Client: My target is a helix-turn-helix protein from Eubacteriales, possibly just one domain of it. What site does my antibody Fv face?

Target: MENKFASRLKILRMSHRMTQDQVANYLGASRQAIANYEHGKRECGIDSLIMLSDLFGVTVDYLVGHSDEKN

Starting design: VH: QVQLVQSGAEVKKPGSSVKVSCKASGGNTDFLIGHWVRQAPGQGLEWMGIIFTVLDTTYYNQRFKGRVTITADESTSTAYMELSSLRSEDTAVYYCARESEDDENIGVITVWGQGTLVTVSS VL: DIVMTQTPLSLSVTPGQPASISCRSSQSVVSRFGFSRLHWYLQKPGQSPQLLIYEVSNRFSGVPDRFSGSGSGTDFTLKISRVEAEDVGVYYCMQTNRYPDTFGQGTKLEIK

The two are predicted to dock like this:
């Protein structure tokens, strides 16, 4: 099963017209950390996952691919 | 090298609909972020809308008042644009375009289709 | 909607001479972190548009170095240091900072 977090994170960011630096600043992380998440090379921690859920207005279940329901 | 290949020219009557297809081929055929842009004869480019296929999310230029529907089929690397309730002023070349997925690029179109002429006449 | 205004709408240039095209936006097209969502396209006669410059000043692959872009905030410029016959066509600026994305009206470049 393909990891949906990486692809959903990237497209959510781009659809909100945000750079990786903007997401990184929001999380208190580096731009390279965001790039690693979007390319499937690393996974973020639970705190960051909750923050991304808040930033993009979607559920954690949606972000990680457990649900296709955004809300 | 990726190419966007659009369906052929169409002649339509007022009040009908048209559906233009756009298939990615010849390279990286991912079609994650697709734009549609039209150009009436002798006029400039007009942005119609965008689809984010992973999110199944679309944004439309409200100038078209709900007459445009953009869809995609990721399994065939094909995007579609349907324009309904056609009028003579909808006569234009319709382009599909693919946005760059590079990490640093936001809203940067790097590949354009060849265009599809839609002529609306009675 | 962000309105993009290009000047001039038409240019006639002697080959070898410079050309300059202005693009002004009704609102800032620069993100909070300084990234400008302003791009330039060329549509040659009978062709689809093609990317020239992205994010103000970055030349796309294969674009000659006689093309350069500059600007910030709401005022942007595309320059061609020496116009060649292959440069004829219509130049469009485009903003992607806010939906709906919008193009300038276009600037037609002709050889005199």
């Amino acid at each position: 099963m393909e990891n949906k977090f990486a692809s959903r994170l990237k497209i959510l960011r781009m659809s909100h017209r945000m750079t990786q630096d903007q997401v990184a600043n929001y999380l208190g992380a580096s731009r390279q950390a965001i790039a690693n998440y979007e390319h499937g090379k690393r996974e973020c921690g639970i705190d960051s996952l909750i923050m991304l859920s808040d930033l993009f207005g979607v559920t954690v279940d949606y972000l990680v691919g457990h649900s296709d329901e955004k809300n | 090298q990726v190419q966007l290949v659009q369906s052929g020219a169409e002649v339509k009557k007022p009040g009908s609909s048209v559906k233009v297809s756009c298939k990615a081929s010849g390279g990286n055929t991912d079609f994650l972020i697709g734009h549609w842009v039209r150009q009436a004869p002798g006029q400039g480019l007009e942005w119609m809308g965008i689809i984010f296929t992973v999110l199944d999310t679309t944004y439309y230029n409200q100038r078209f008042k709900g007459r445009v529907t953009i869809t995609a089929d990721e399994s065939t690397s094909t995007a579609y644009m349907e324009l309904s309730s056609l009028r003579s002023e909808d006569t234009a070349v319709y382009y599909c375009a693919r946005e760059s997925e590079d990490d640093e690029n936001i809203g940067v179109i790097t590949v354009w289709g060849q265009g599809t002429l839609v002529t609306v006449s009675s | 909607d962000i309105v993009m205004t290009q000047t001039p709408l038409s240019l006639s240039v002697t080959p070898g001479q410079p050309a300059s095209i202005s693009c002004r936006s009704s609102q800032s097209v620069v993100s909070r972190f300084g990234f400008s969502r302003l791009h330039w396209y060329l549509q040659k006669p009978g062709q689809s548009p093609q990317l020239l410059i992205y994010e103000v000043s970055n030349r796309f692959s294969g674009v000659p170095d006689r093309f350069s872009g500059s600007g910030s905030g709401t005022d942007f410029t595309l320059k061609i240091s020496r116009v060649e016959a292959e440069d004829v066509g219509v130049y469009y600026c485009m903003q992607t900072n806010r939906y709906p994305d919008t193009f300038g009206q276009g600037t037609k470049l002709e050889i005199k």

Consultant: A mostly helical surface, where a hydrophobic patch borders charged and polar side chains. Every structure, gain and loss here is a computational estimate, not a measurement. HC and LC mark the binder's heavy and light chains, and residues without a prefix are the target's. Numbering runs sequentially along each chain.

Client: With the starting design as the baseline, what does HC D103->G do?

Consultant: It is predicted to weaken binding. In CDR-H3, HC D103 forms a salt bridge with K10 and hydrogen bonds with Q20 and H39, though it sits near the like-charged E38. Glycine makes only a backbone hydrogen bond to R13, so the lost bonds probably outweigh any relief from repulsion.

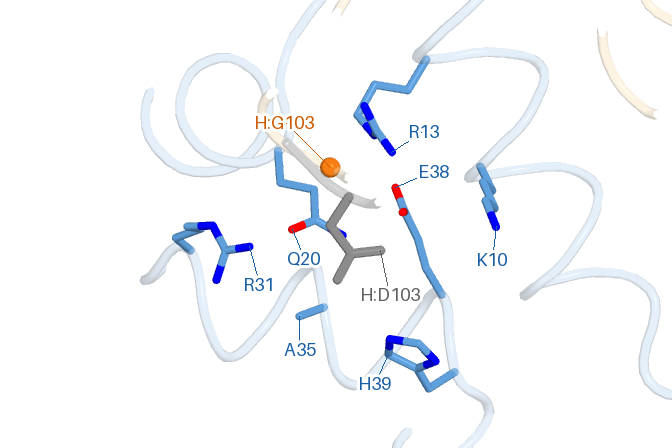
HC D103->G, with the old side chain gray, the new residue orange, and target residues including K10, Q20 and H39 blue. These views use one predicted model apiece and draw its polar contacts as dashes; a bond that most other predictions lack is treated as absent in the text.

Client: Suppose HC D103->G comes with HC F52->L and HC I106->Q?

Consultant: Predicted affinity falls. In the baseline, HC F52 of CDR-H2 lies against I11, M14 and S15, and HC I106 of CDR-H3 against M14, R17 and M18. The mutant cannot be placed reliably, so poorer hydrophobic coverage is only an inference.

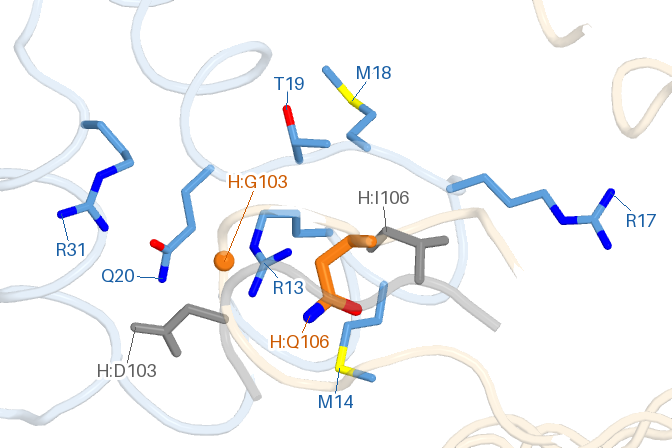
HC D103->G and HC I106->Q, shown with M14, R17, M18 and Q20.

Client: What about HC F52->E with HC I106->P?

Consultant: That pair is predicted to be strongly deleterious, and no trustworthy pose emerges. Glutamate would bring charge to the nonpolar I11 and M14, while proline could distort CDR-H3. Either might be responsible.

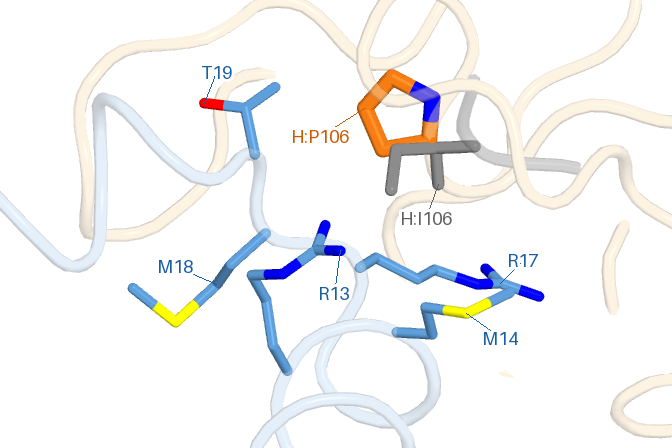
HC I106->P, shown with M14, R17 and M18.

Client: And HC D103->L with HC I106->E?

Consultant: This mutant scores far below the baseline. Its geometry is uncertain, but leucine cannot replace the salt bridge to K10, and glutamate seems ill suited to M14 and M18, even with R17 nearby.

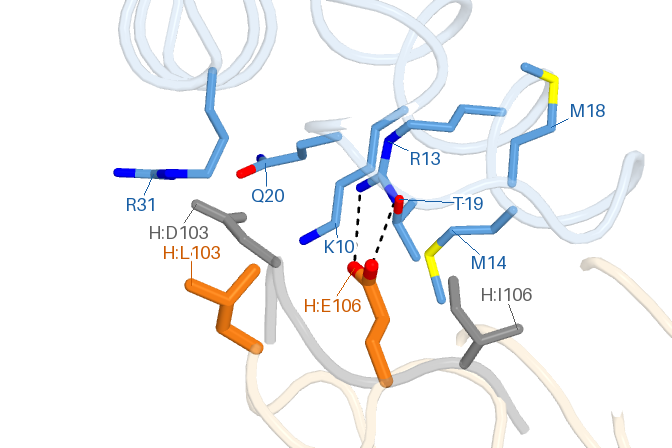
HC D103->L and HC I106->E, shown with K10, M14, M18 and Q20.

Client: How does HC L32->S with HC D103->W fare?

Consultant: It is a poorer predicted binder, with no dependable placement. Serine may give up the contact that HC L32, in CDR-H1, makes with I11, and tryptophan puts bulk where a small charged group sits.

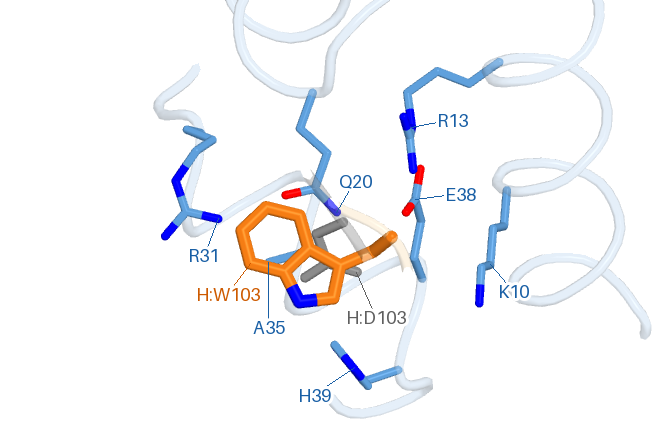
HC D103->W, shown with K10, Q20 and H39.

Client: Take HC L32->M, HC T57->M and HC D103->E together.

Consultant: They are predicted to weaken binding. The original residues meet I11, graze K70 and pair with K10, respectively, while the new contacts are unclear. Glutamate keeps the charge but may reach too far, though its effect is not isolated.

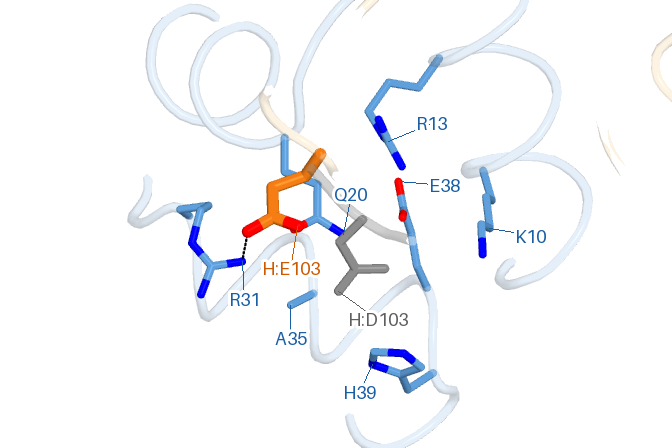
HC D103->E, shown with K10, Q20, E38 and H39.

Client: What of HC D103->Y alone?

Consultant: Predicted affinity falls sharply, and the pose is unreliable. Tyrosine, like glycine, removes the charge that pairs with K10. Its larger penalty suggests that the ring also crowds Q20 and H39.

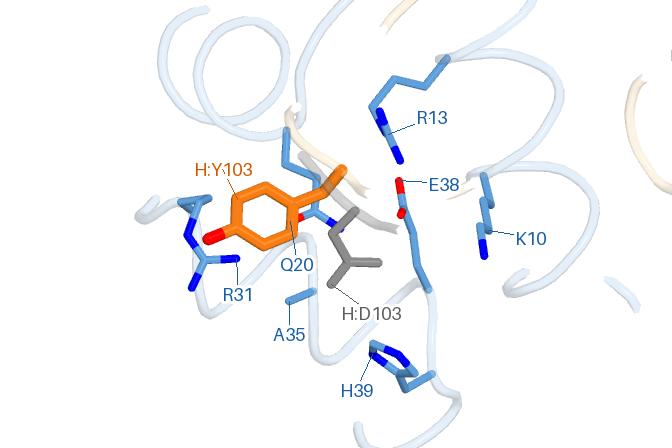
HC D103->Y, shown with K10, R13, Q20 and H39.

Client: And HC I33->L, in CDR-H1?

Consultant: It scores below the baseline. HC I33 rests against M14, and leucine's position is unresolved. The two are alike in size and hydrophobicity, so branching may matter here.

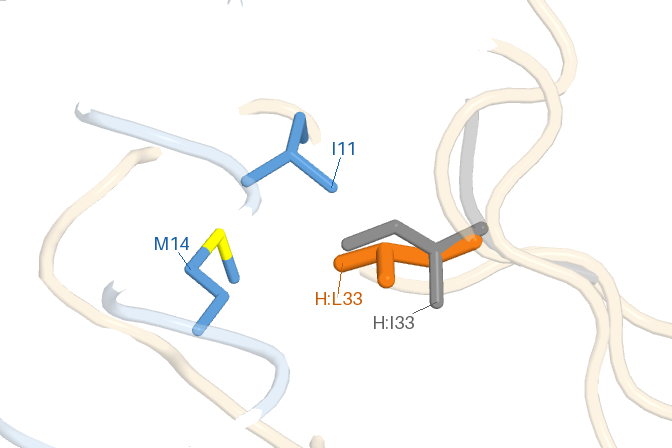
HC I33->L near I11 and M14, with the mutant laid onto the baseline pose.

Client: What happens with LC F33->L and LC T96->Y?

Consultant: The combination is predicted to be deleterious. LC F33 in CDR-L1 leans on Q22 and N25, and LC T96 in CDR-L3 makes a backbone hydrogen bond to R17. Without a credible pose, lost ring contact and crowding by tyrosine are both just possibilities.

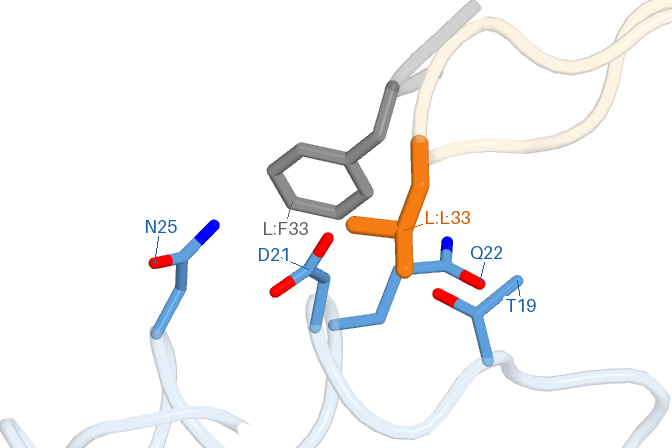
LC F33->L near Q22 and N25, with the mutant laid onto the baseline pose.

Client: How about LC E55->D, in CDR-L2?

Consultant: Predicted affinity rises, and this mutant becomes the baseline. Neither the longer nor the shorter acid touches the target consistently, and LC F35 loses its contact with T19. The contacts do not explain the gain.

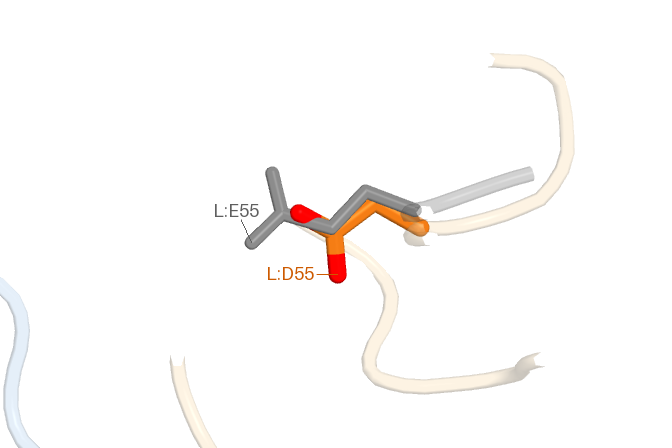
LC E55->D, with no target residue close enough to draw.

Client: What do HC F52->S, LC T96->S and LC N97->E do?

Consultant: They give a much poorer predicted binder, with no settled pose. Serine lacks the ring that covers I11 and M14. The LC edits may also disturb the surroundings of R17, which LC T96 bonds to and LC N97 only brushes.

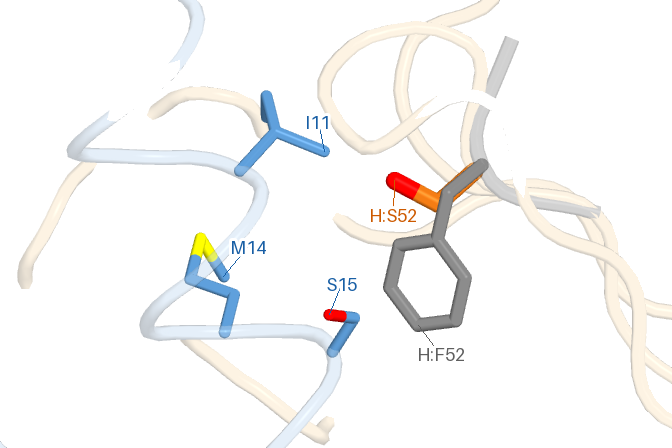
HC F52->S near I11, M14 and S15, with the mutant laid onto the baseline pose.

Client: And HC E101->G with HC I106->V, both in CDR-H3?

Consultant: The pair is predicted to weaken binding greatly. Glycine keeps the backbone hydrogen bond to K10, but valine retains only R17, losing M14 and M18. LC F33 also loses N25. A new salt bridge between HC E99 and R17 does not compensate. Lost methionine packing is a plausible cause, as is a more flexible loop.

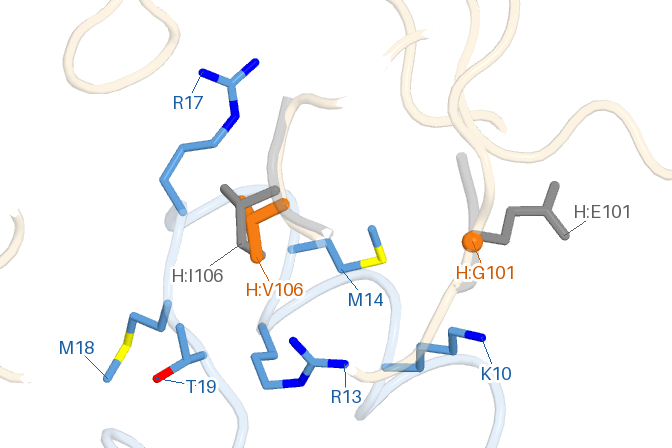
HC I106->V and HC E101->G, shown with K10, M14, R17 and M18.

Client: What about HC S100->G, in the same loop?

Consultant: It scores below the baseline. Either residue only skims M14, but HC F52 loses its contact with that methionine, suggesting an indirect effect through loop shape.

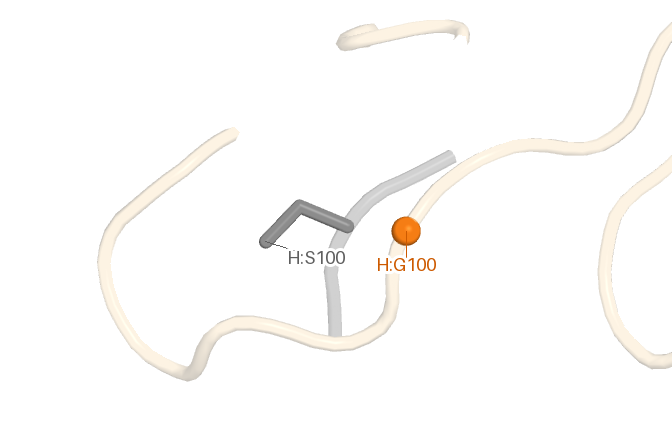
HC S100->G, with no target residue near enough to show.

Client: Suppose HC S100->D is paired with LC Y99->F?

Consultant: Predicted affinity falls steeply, and the arrangement is uncertain. LC Y99, in CDR-L3, lies along R17 and hydrogen bonds to it and to the backbone of S15. Phenylalanine lacks the hydroxyl for those bonds, while aspartate adds charge near M14. Both could contribute.

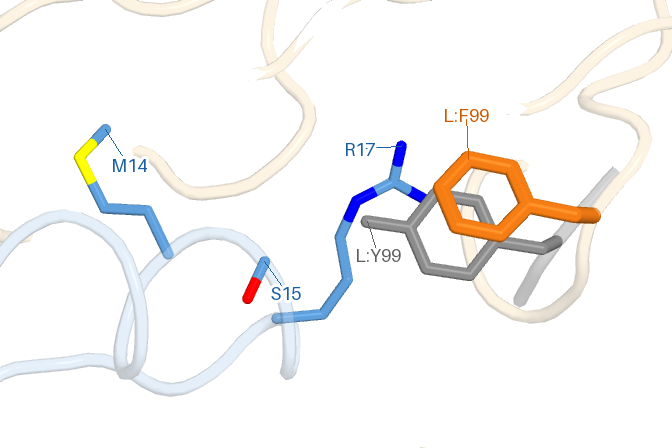
LC Y99->F, shown with M14, S15 and R17.

Client: What does HC F52->T do by itself?

Consultant: It is predicted to be strongly deleterious. There is no reliable pose, but this edit isolates the position: threonine is probably too small and polar to cover I11, M14 and S15 as the ring does.

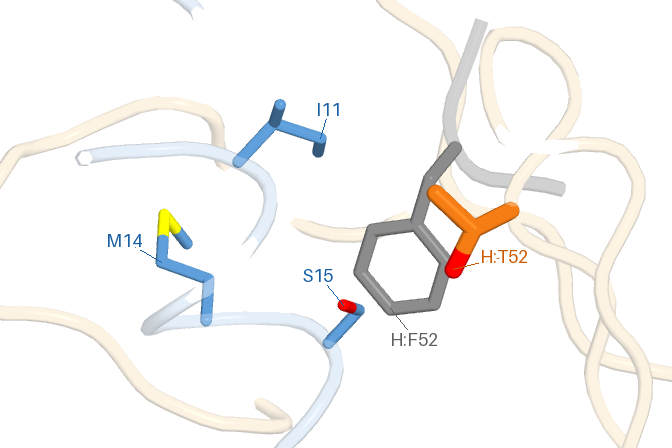
HC F52->T, shown with I11, M14 and S15.

Client: And HC I33->V with HC D103->E?

Consultant: This mutant scores far below the baseline, and its contacts are unresolved. In the present baseline, HC I33 touches both I11 and M14, while HC D103 adds packing against H39 and a backbone hydrogen bond to R13. Shortening one side chain and lengthening the other may spoil a close fit.

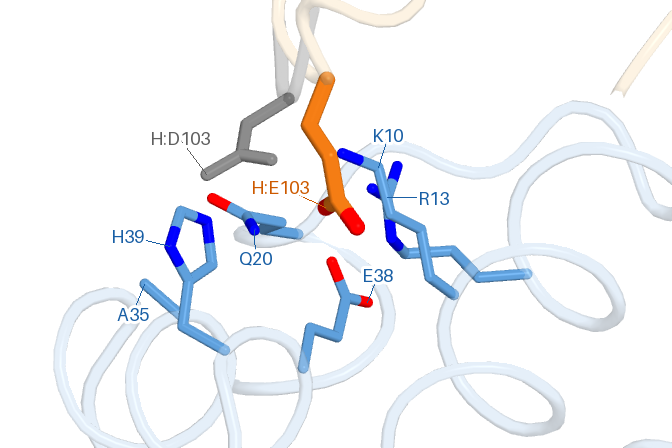
HC D103->E near K10, Q20 and H39, with the mutant laid onto the baseline pose.

Client: How do HC E101->L and LC F33->H fare?

Consultant: Together they are predicted to strengthen binding, and both join the baseline. Leucine keeps the backbone hydrogen bond to K10 and adds contact with M14. Histidine keeps Q22 but not N25. Extra hydrophobic packing is a reasonable explanation, though neither edit is seen alone.

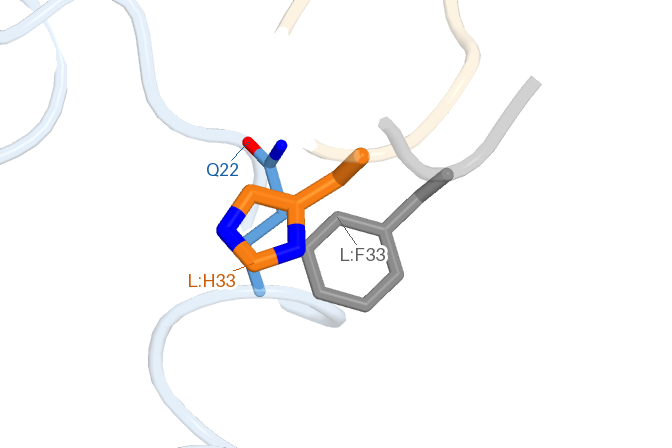
LC F33->H near Q22, with the old binder laid onto the new pose.

Client: What about HC L32->N, HC Y59->L and HC E104->W?

Consultant: This is a better predicted binder, so all three carry forward. In the baseline, neither HC L32 nor HC E104 has a steady target contact. Asparagine now grazes I11 and tryptophan rests against R31, while HC L59 gives up the tyrosine's faint contact with S15. An indole suits arginine's flat charged group, but the credit cannot be divided.

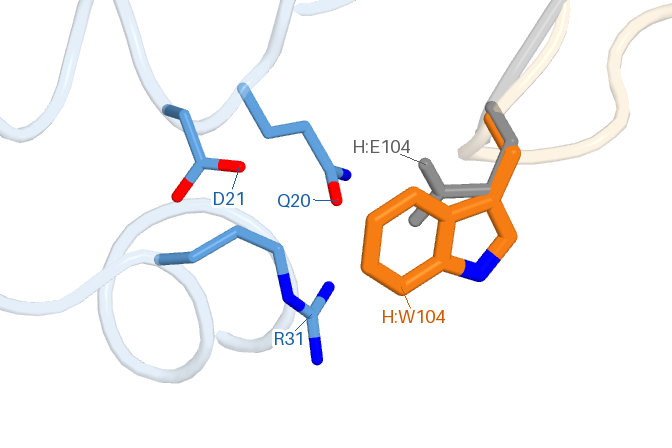
HC E104->W, shown with Q20, D21 and R31.

Client: Which design is best overall?

Consultant: That mutant, a far better predicted binder than the start, with a confidently modelled interface. It carries HC L32->N, HC Y59->L, HC E101->L, HC E104->W, LC F33->H and LC E55->D. In its model, LC H33 reaches N25 as well as Q22, and LC R37 hydrogen bonds to the backbone of R17.

Final design: VH: QVQLVQSGAEVKKPGSSVKVSCKASGGNTDFNIGHWVRQAPGQGLEWMGIIFTVLDTTLYNQRFKGRVTITADESTSTAYMELSSLRSEDTAVYYCARESLDDWNIGVITVWGQGTLVTVSS VL: DIVMTQTPLSLSVTPGQPASISCRSSQSVVSRHGFSRLHWYLQKPGQSPQLLIYDVSNRFSGVPDRFSGSGSGTDFTLKISRVEAEDVGVYYCMQTNRYPDTFGQGTKLEIK

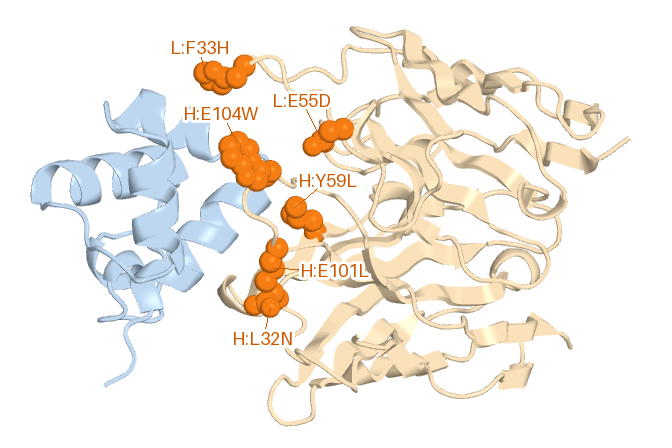
The whole final complex, with the target pale blue, the binder pale orange, and side chains that differ from the start as orange spheres.

Client: So what does this target want from a binder?

Consultant: The predictions favor hydrophobic cover over I11, L12, M14 and M18, from an aromatic ring at HC F52 and aliphatic side chains at HC I33, HC V54, HC L55, HC L101 and HC I106. They favor a short acid, HC D103, among K10, Q20 and H39. R17 is held by the hydroxyl and ring of LC Y99, the charge of LC D101 and a backbone hydrogen bond from LC T96. HC W104 against R31 and LC H33 against Q22 look useful, although, like HC L101, they are supported only in combination.

The predictions argue against removing or enlarging the side chain of HC D103, making HC F52 small and polar, or putting glycine at HC S100. Every mutant that alters HC I106 also scores lower, though always with other edits present. Even a conservative swap such as HC I33->L is predicted to weaken binding, so shape appears to matter alongside chemistry.